# Mutating a minibinder against a Spirochaetota phosphoesterase

Our target is a phosphoesterase from Spirochaetota.

Target sequence: MLLITADIHGSTEALKEIVDIAASRKVEQVLIAGDLCPREEPVFASLLSRLPGLVLVRGNSDVSYQFAQARIHLPPLVRTLSYQGLPITLTHGHVDVPYTVGGIVISGHTHIPHLKKDADGTLWLNPGSPSRPRSSSGATYALIDTEGVGIHRLKTHSPFLYHRFKSS

Starting binder: SNKEFHKLNADERAEYIQQLLQAARKQAAEAKTAEKRRRFEALARKIEREGRNGTADFEELYQEFRRIMQ

Modelled complex:
């Protein structure tokens, strides 16, 4: 299981909720689609260190001195990985990046949850923001497992968007 | 597109060029036809030249990448 989030914008409160979800759901990796904006505070650093298999990309609000002060490597603009043979492109979305057609493309930036499959078979995922939502769904996050992709409300953990993979 | 390519600093621009170059080379190596291989190889040479010369238009280069993929 993967936990997908974005646009935390230095919120220790939101980061704590993400850590708690990752632990309770036995998440293998946490993917952050940019605009982490890390804080130098010890509590923020401690919470960040508890995220399993953390994969970061740089967002438009991520600046090098934030990462230096937090003692974290500045992340790249794009990361690619595989989950159960499914190619994943992780980006923030403030610039266009090359991706694998038919895979999952994960972006943030808009703070608006989005889950849609294109005609070419590519699945586009935006987890929304756990701290600064810009939609009526409120704060959100996403989960990817072997059966599909879901977007969940942070407050209730209830799913409200879901895509089932063809072979379950 | 209203993408923020113009806001990338020099290090981010260098990183983007390398990512797009690597993607074009991967597509050329994996191409199912000789025509698609040649087009991606030509694009890779263009990306490398324009990145070195500081003349790269990233939005244009990305759109060329997409057109070959279609």
């Amino acid at each position: 299981m993967l936990l997908i989030t974005a646009d935390i914008h230095g919120s220790t409160e939101a980061l704590k909720e993400i850590v708690d979800i990752a632990a309770s759901r036995k998440v293998e990796q946490v993917l952050i689609a940019g605009d982490l904006c890390p804080r130098e505070e010890p509590v923020f650093a401690s919470l960040l260190s508890r995220l399993p298999g953390l994969v970061l990309v740089r967002g438009n609000s991520d600046v090098s001195y934030q990462f230096a002060q937090a003692r974290i490597h500045l992340p790249p603009l794009v990361r690619t990985l595989s989950y159960q043979g499914l190619p994943i492109t992780l980006t923030h979305g403030h610039v266009d990046v090359p991706y694998t057609v038919g895979g999952i493309v994960i972006s943030g930036h808009t703070h608006i949850p989005h889950l849609k499959k294109d005609a070419d078979g590519t699945l586009w995922l935006n987890p929304g923001s756990p701290s600064r939502p810009r939609s009526s769904s409120g704060a959100t996050y996403a989960l990817i497992d072997t059966e599909g992709v879901g977007i969940h409300r942070l407050k209730t953990h209830s799913p409200f968007l879901y895509h089932r993979f063809k072979s379950s | 597109s209203n993408k923020e390519f113009h806001k990338l600093n020099a290090d981010e621009r260098a990183e983007y060029i390398q990512q797009l170059l690597q993607a074009a080379r991967k597509q050329a190596a994996e191409a199912k036809t000789a025509e698609k291989r040649r087009r991606f190889e030509a694009l890779a040479r263009k990306i490398e030249r324009e990145g070195r010369n500081g003349t790269a238009d990233f939005e244009e280069l990305y759109q060329e990448f997409r057109r070959i993929m279609q």

Every structure and binding effect here, however plausible, is computed rather than measured.

## Step 1: L8F and R66I

We begin with two binder mutations, L8F and R66I. L8, in a loop, rests against target V95, while R66, on helix 3, only grazes target Y99. We flag the pair as possibly making no difference to predicted affinity, and the starting design remains the current lead.

F8 adds target L77, I66 settles against target Y99, and binder M69 reaches target V101. However, binder E12 stops packing against target R58, so gains and losses may cancel.

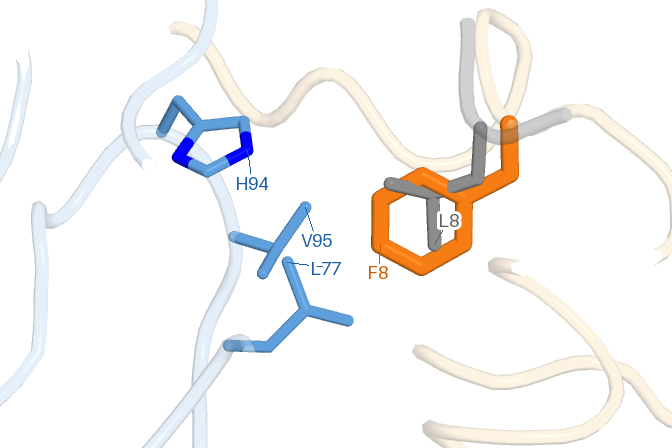
L8F, with the old side chain gray, the new one orange, and target L77, H94 and V95 blue. Each close-up shows one of several predicted models, with close polar atoms joined by dashes; a bond that most other predictions lack is treated as absent in the text.

## Step 2: L8F

Now take L8F alone, again replacing the leucine beside target V95. It likely makes a tighter binder, by prediction, and becomes the current lead.

The larger ring spans target L77 and V95, probably burying more hydrophobic surface. This also suggests that R66I offsets the benefit in step 1.

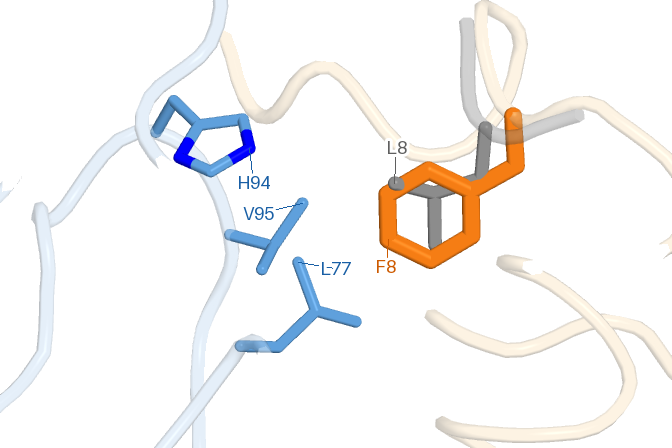
L8F beside target L77, H94 and V95.

## Step 3: F5Y

In the same loop, F5Y adds a hydroxyl to a ring lying against target V95. The computed verdict is a large gain, and we carry it forward.

Y5 keeps that contact and hydrogen-bonds to the backbone of target D96. The likely advantage is a new polar anchor at no cost in packing.

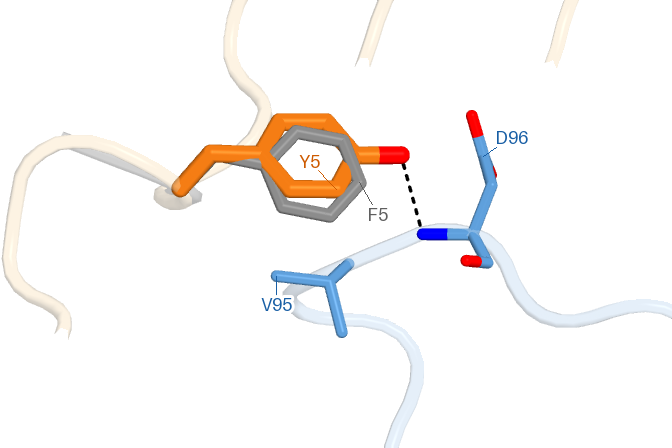
F5Y beside target V95 and D96.

## Step 4: L20H

Let's talk about L20H, on helix 1, where leucine touches target P98. It is predicted to hurt binding badly, so we keep leucine.

The variant has no reliable modelled position on the target. Perhaps polar histidine is a poor partner for proline's nonpolar ring.

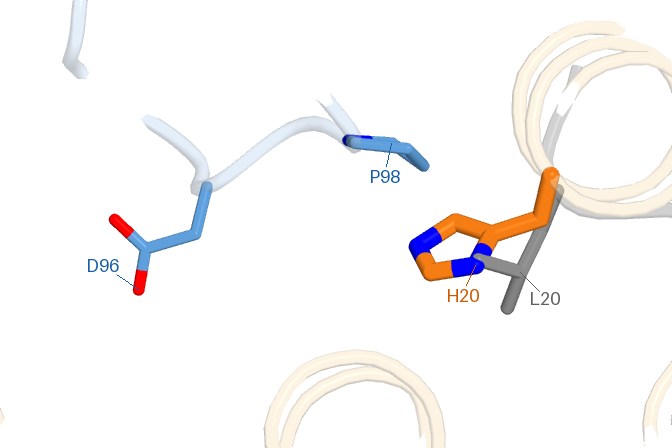
L20H near target D96 and P98.

## Step 5: E4Q and E15V

Next come E4Q and E15V. The binder's loop residue E4 touches target N60 and H94, bonding backbone to backbone with the latter. E15, on helix 1, forms a salt bridge with target R58, contacts target P76 and L77, and hydrogen-bonds to the L77 backbone. We flag a possible large loss of predicted affinity and keep neither.

No dependable complex emerges. Each mutation removes a negative charge, but we cannot divide the blame.

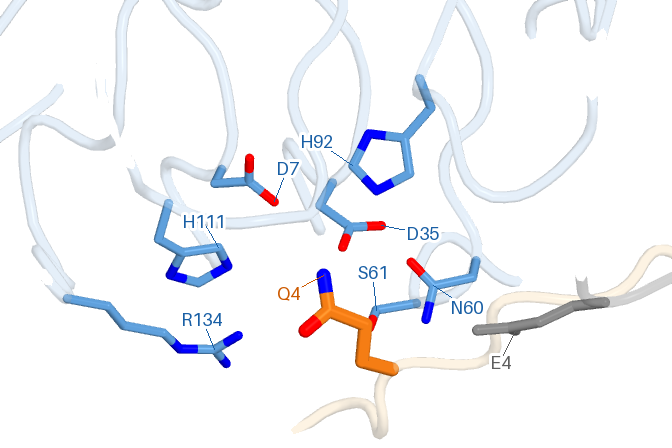
E4Q, overlaid on the earlier design's pose, with target residues including D35, N60 and H92.

## Step 6: Y5F and E12N

Y5F removes the hydroxyl that reaches target D96, while E12N replaces a helix 1 glutamate salt-bridged to target R58. Together they are expected to make a far looser binder, and the current lead stands.

The variant cannot be placed with confidence. Undoing step 3 probably hurts, but the F5 design of step 2 still has a defined interface, which implicates E12N too.

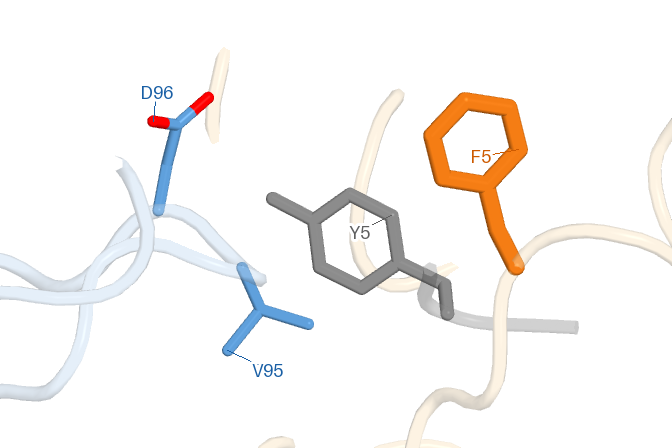
Y5F, overlaid on the earlier pose, beside target V95 and D96.

## Step 7: Y16L

Y16L changes a helix 1 tyrosine that leans on target L77 and hydrogen-bonds to the backbone of target D96. The predicted verdict is a large loss, so tyrosine stays.

We have no trustworthy contacts to inspect. Leucine is shorter and lacks the hydroxyl, so it presumably cannot bridge those two sites.

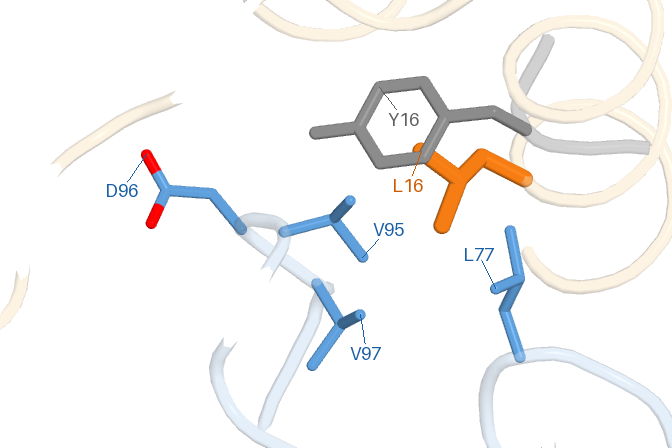
Y16L among target L77, V95, D96 and V97.

## Step 8: E15M

Let's look at E15M, which changes only the glutamate contacting target R58, P76 and L77. It sharply weakens modelled binding, and we set it aside.

How this variant sits is uncertain. Methionine offers length but no carboxylate, suggesting that the salt bridge, the hydrogen bond or both matter here.

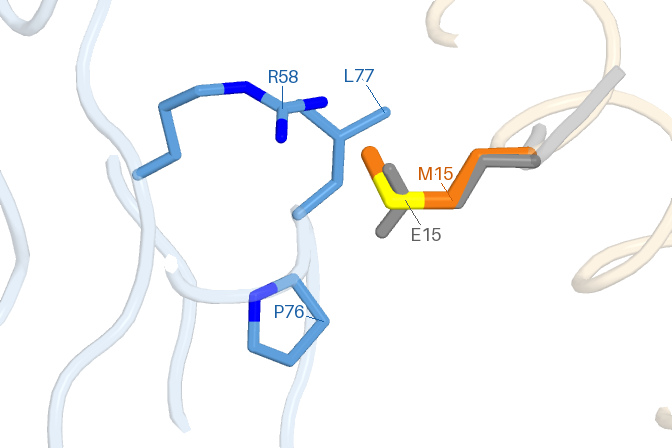
E15M, overlaid on the earlier pose, with target R58, P76 and L77.

## Step 9: E4Y and Y16R

E4Y puts a ring where glutamate meets target N60 and H94, and Y16R puts a positive charge where tyrosine meets target L77 and D96. The flag is a possible steep drop in computed affinity, so neither goes forward.

No convincing arrangement is found. Losing Y16 is already costly in step 7, though either mutation could be responsible here.

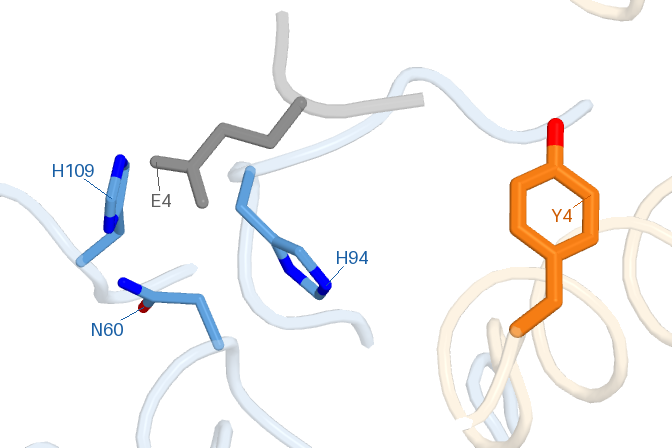
E4Y, overlaid on the earlier pose, near target N60, H94 and H109.

## Step 10: F65Y

Over on helix 3, F65Y modifies a ring resting on target P98. The prediction is a likely tighter binder, and this becomes the current lead.

Y65 keeps the same contact, with no hydrogen bond of its own to the target. Instead, binder Y62 gains one to the backbone of target V97, so the benefit may be indirect.

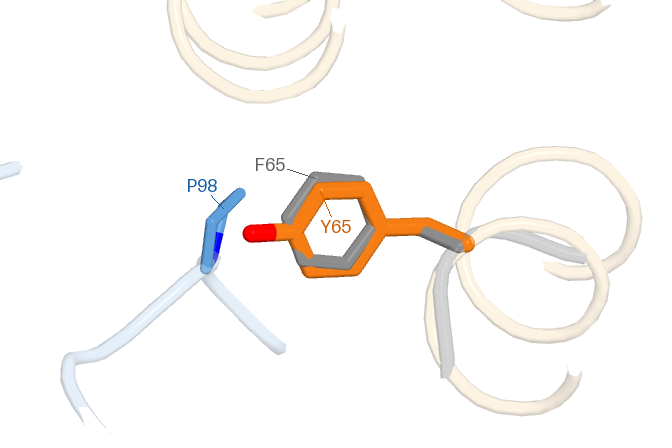
F65Y beside target P98.

## Step 11: Q19I

Q19I swaps a helix 1 glutamine touching target V78 for a branched, hydrophobic residue. Our computed verdict is a large loss, leaving the current lead unchanged.

I19 still touches V78, but its neighbours' contacts shift. Binder Y16 picks up target V97 and loses its hydrogen bond to target D96, while binder K3 and E15 lose packing against target V95 and P76, respectively. That wider disturbance may explain the cost.

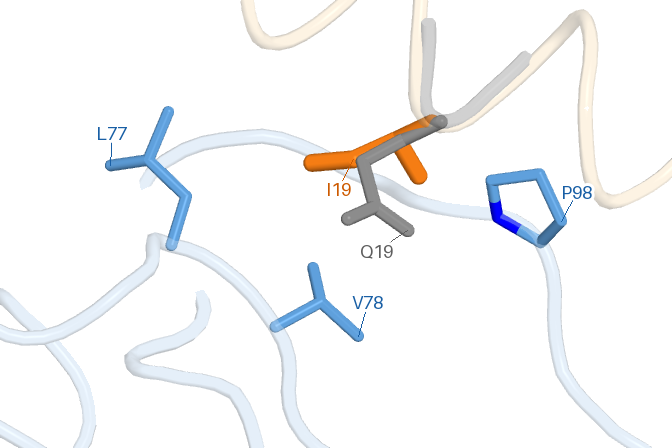
Q19I with target L77, V78 and P98.

## Step 12: E4F

Let's turn to E4F, a single mutation at the loop position beside target N60 and H94. It is predicted to damage binding severely, so glutamate remains.

The binding geometry is unresolved. A bulky, nonpolar ring probably suits these polar surroundings poorly, which would also fit step 9.

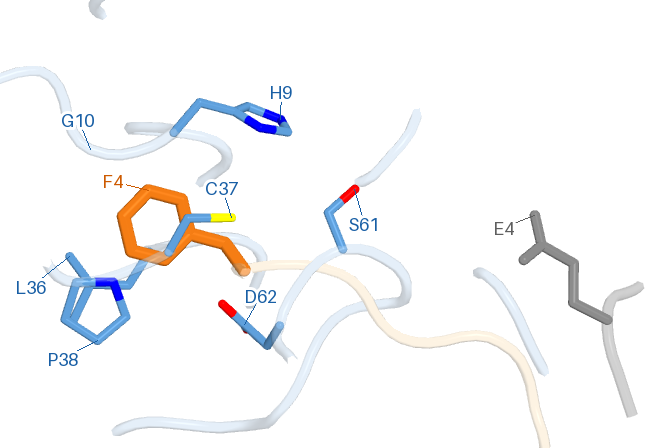
E4F, overlaid on the earlier pose, with target residues including H9, L36 and S61.

## Step 13: E12K and Y62E

E12K reverses the charge facing target R58. Alongside it, Y62E replaces a helix 3 ring that covers target D96, V97 and P98 and bonds to the V97 backbone. We flag a possible major loss of modelled affinity and drop both.

Without a credible complex, we can only infer why: lysine may repel R58, and glutamate may repel D96 while giving up aromatic packing. Their effects cannot be separated.

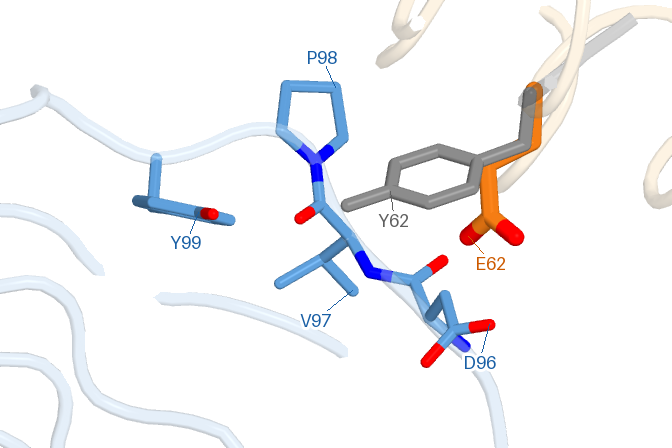
Y62E, overlaid on the earlier pose, with target D96, V97, P98 and Y99.

## Step 14: R66M

R66M replaces an arginine that, in the current lead, both touches and hydrogen-bonds to target Y99. We expect a much looser binder, so arginine stays.

The new contacts are unclear. Losing the hydrogen bond may matter, which would fit the apparently milder cost of isoleucine in step 1, where that bond is absent to begin with.

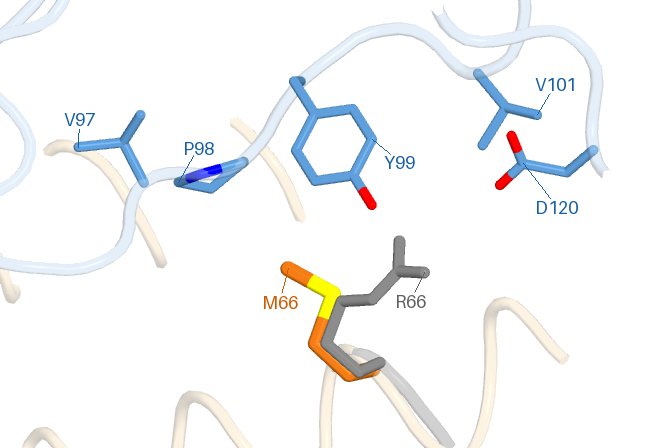
R66M, overlaid on the earlier pose, with target residues including Y99, V101 and D120.

## Step 15: E4N

E4N puts a shorter, neutral side chain at the position contacting target N60 and H94. The predicted verdict is a loss, and we keep E4.

N4 preserves the packing and backbone bond with H94 but no longer reaches N60. Glutamate's length, and possibly its charge, seems to count.

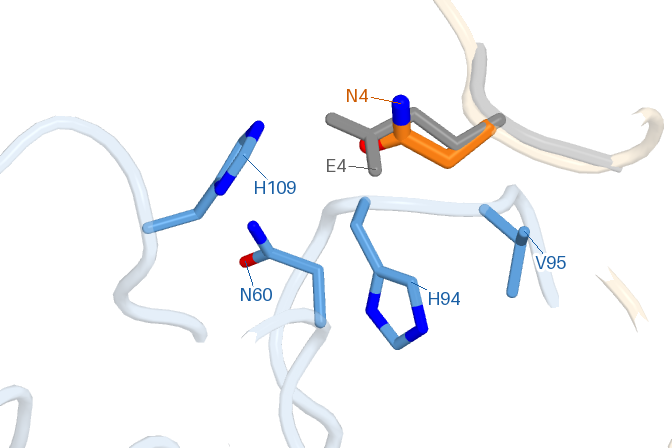
E4N among target N60, H94, V95 and H109.

## Step 16: Q19I and M69Q

Let's consider Q19I with M69Q. Binder Q19 sits against target V78, while M69, on helix 3, just brushes target V101. The pair helps predicted binding, and both enter the current lead.

I19 now contacts target L77, V78 and P98. Q69 rests against V101 and hydrogen-bonds to the backbone of target Y99, although binder E12 and E15 lose packing against target R58 and P76, respectively. Only M69Q distinguishes this variant from step 11, so its new bond may favor a seating that accommodates isoleucine. We have no result for M69Q alone.

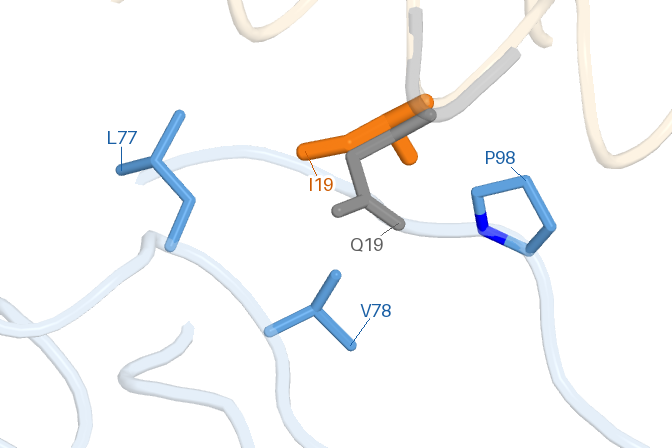
Q19I beside target L77, V78 and P98.

## What this target wants

The best design overall comes from step 16. It carries F5Y, L8F, Q19I, F65Y and M69Q, and is predicted to bind far better than the start, with a confidently modelled interface.

Final binder: SNKEYHKFNADERAEYIQILLQAARKQAAEAKTAEKRRRFEALARKIEREGRNGTADFEELYQEYRRIQQ

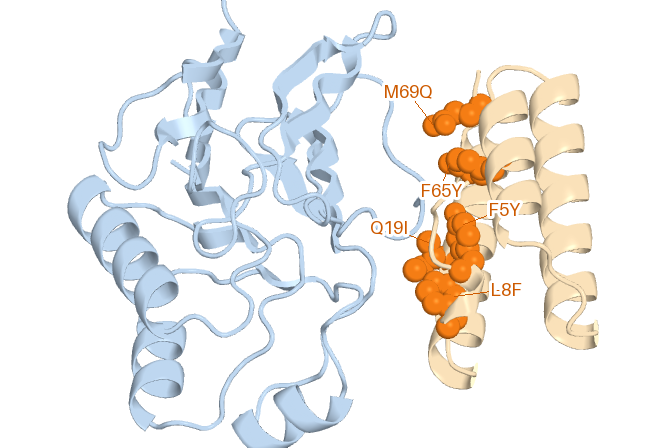
The whole final complex, with the target pale blue, the binder pale orange, and side chains that differ from the start as orange spheres.

The predictions favor a binder that covers the nonpolar parts of the target's loops while hydrogen-bonding to their backbone. Binder tyrosines 5, 16 and 62 do both, bonding to target D96 or V97. Binder F8 covers target L77 and V95, while L20 and Y65 cover target P98.

Around that core, they favor binder glutamates at 12 and 15 facing target R58, and at 4 beside target N60 and H94. Binder K3, never varied, pairs with target D96. Long, polar side chains at binder 66 and 69 supply hydrogen bonds to target Y99.

They argue against removing those tyrosines or glutamates, and against a ring or shorter side chain at binder position 4, histidine at 20, a hydrophobic replacement at 66, or isoleucine at 19 without glutamine at 69.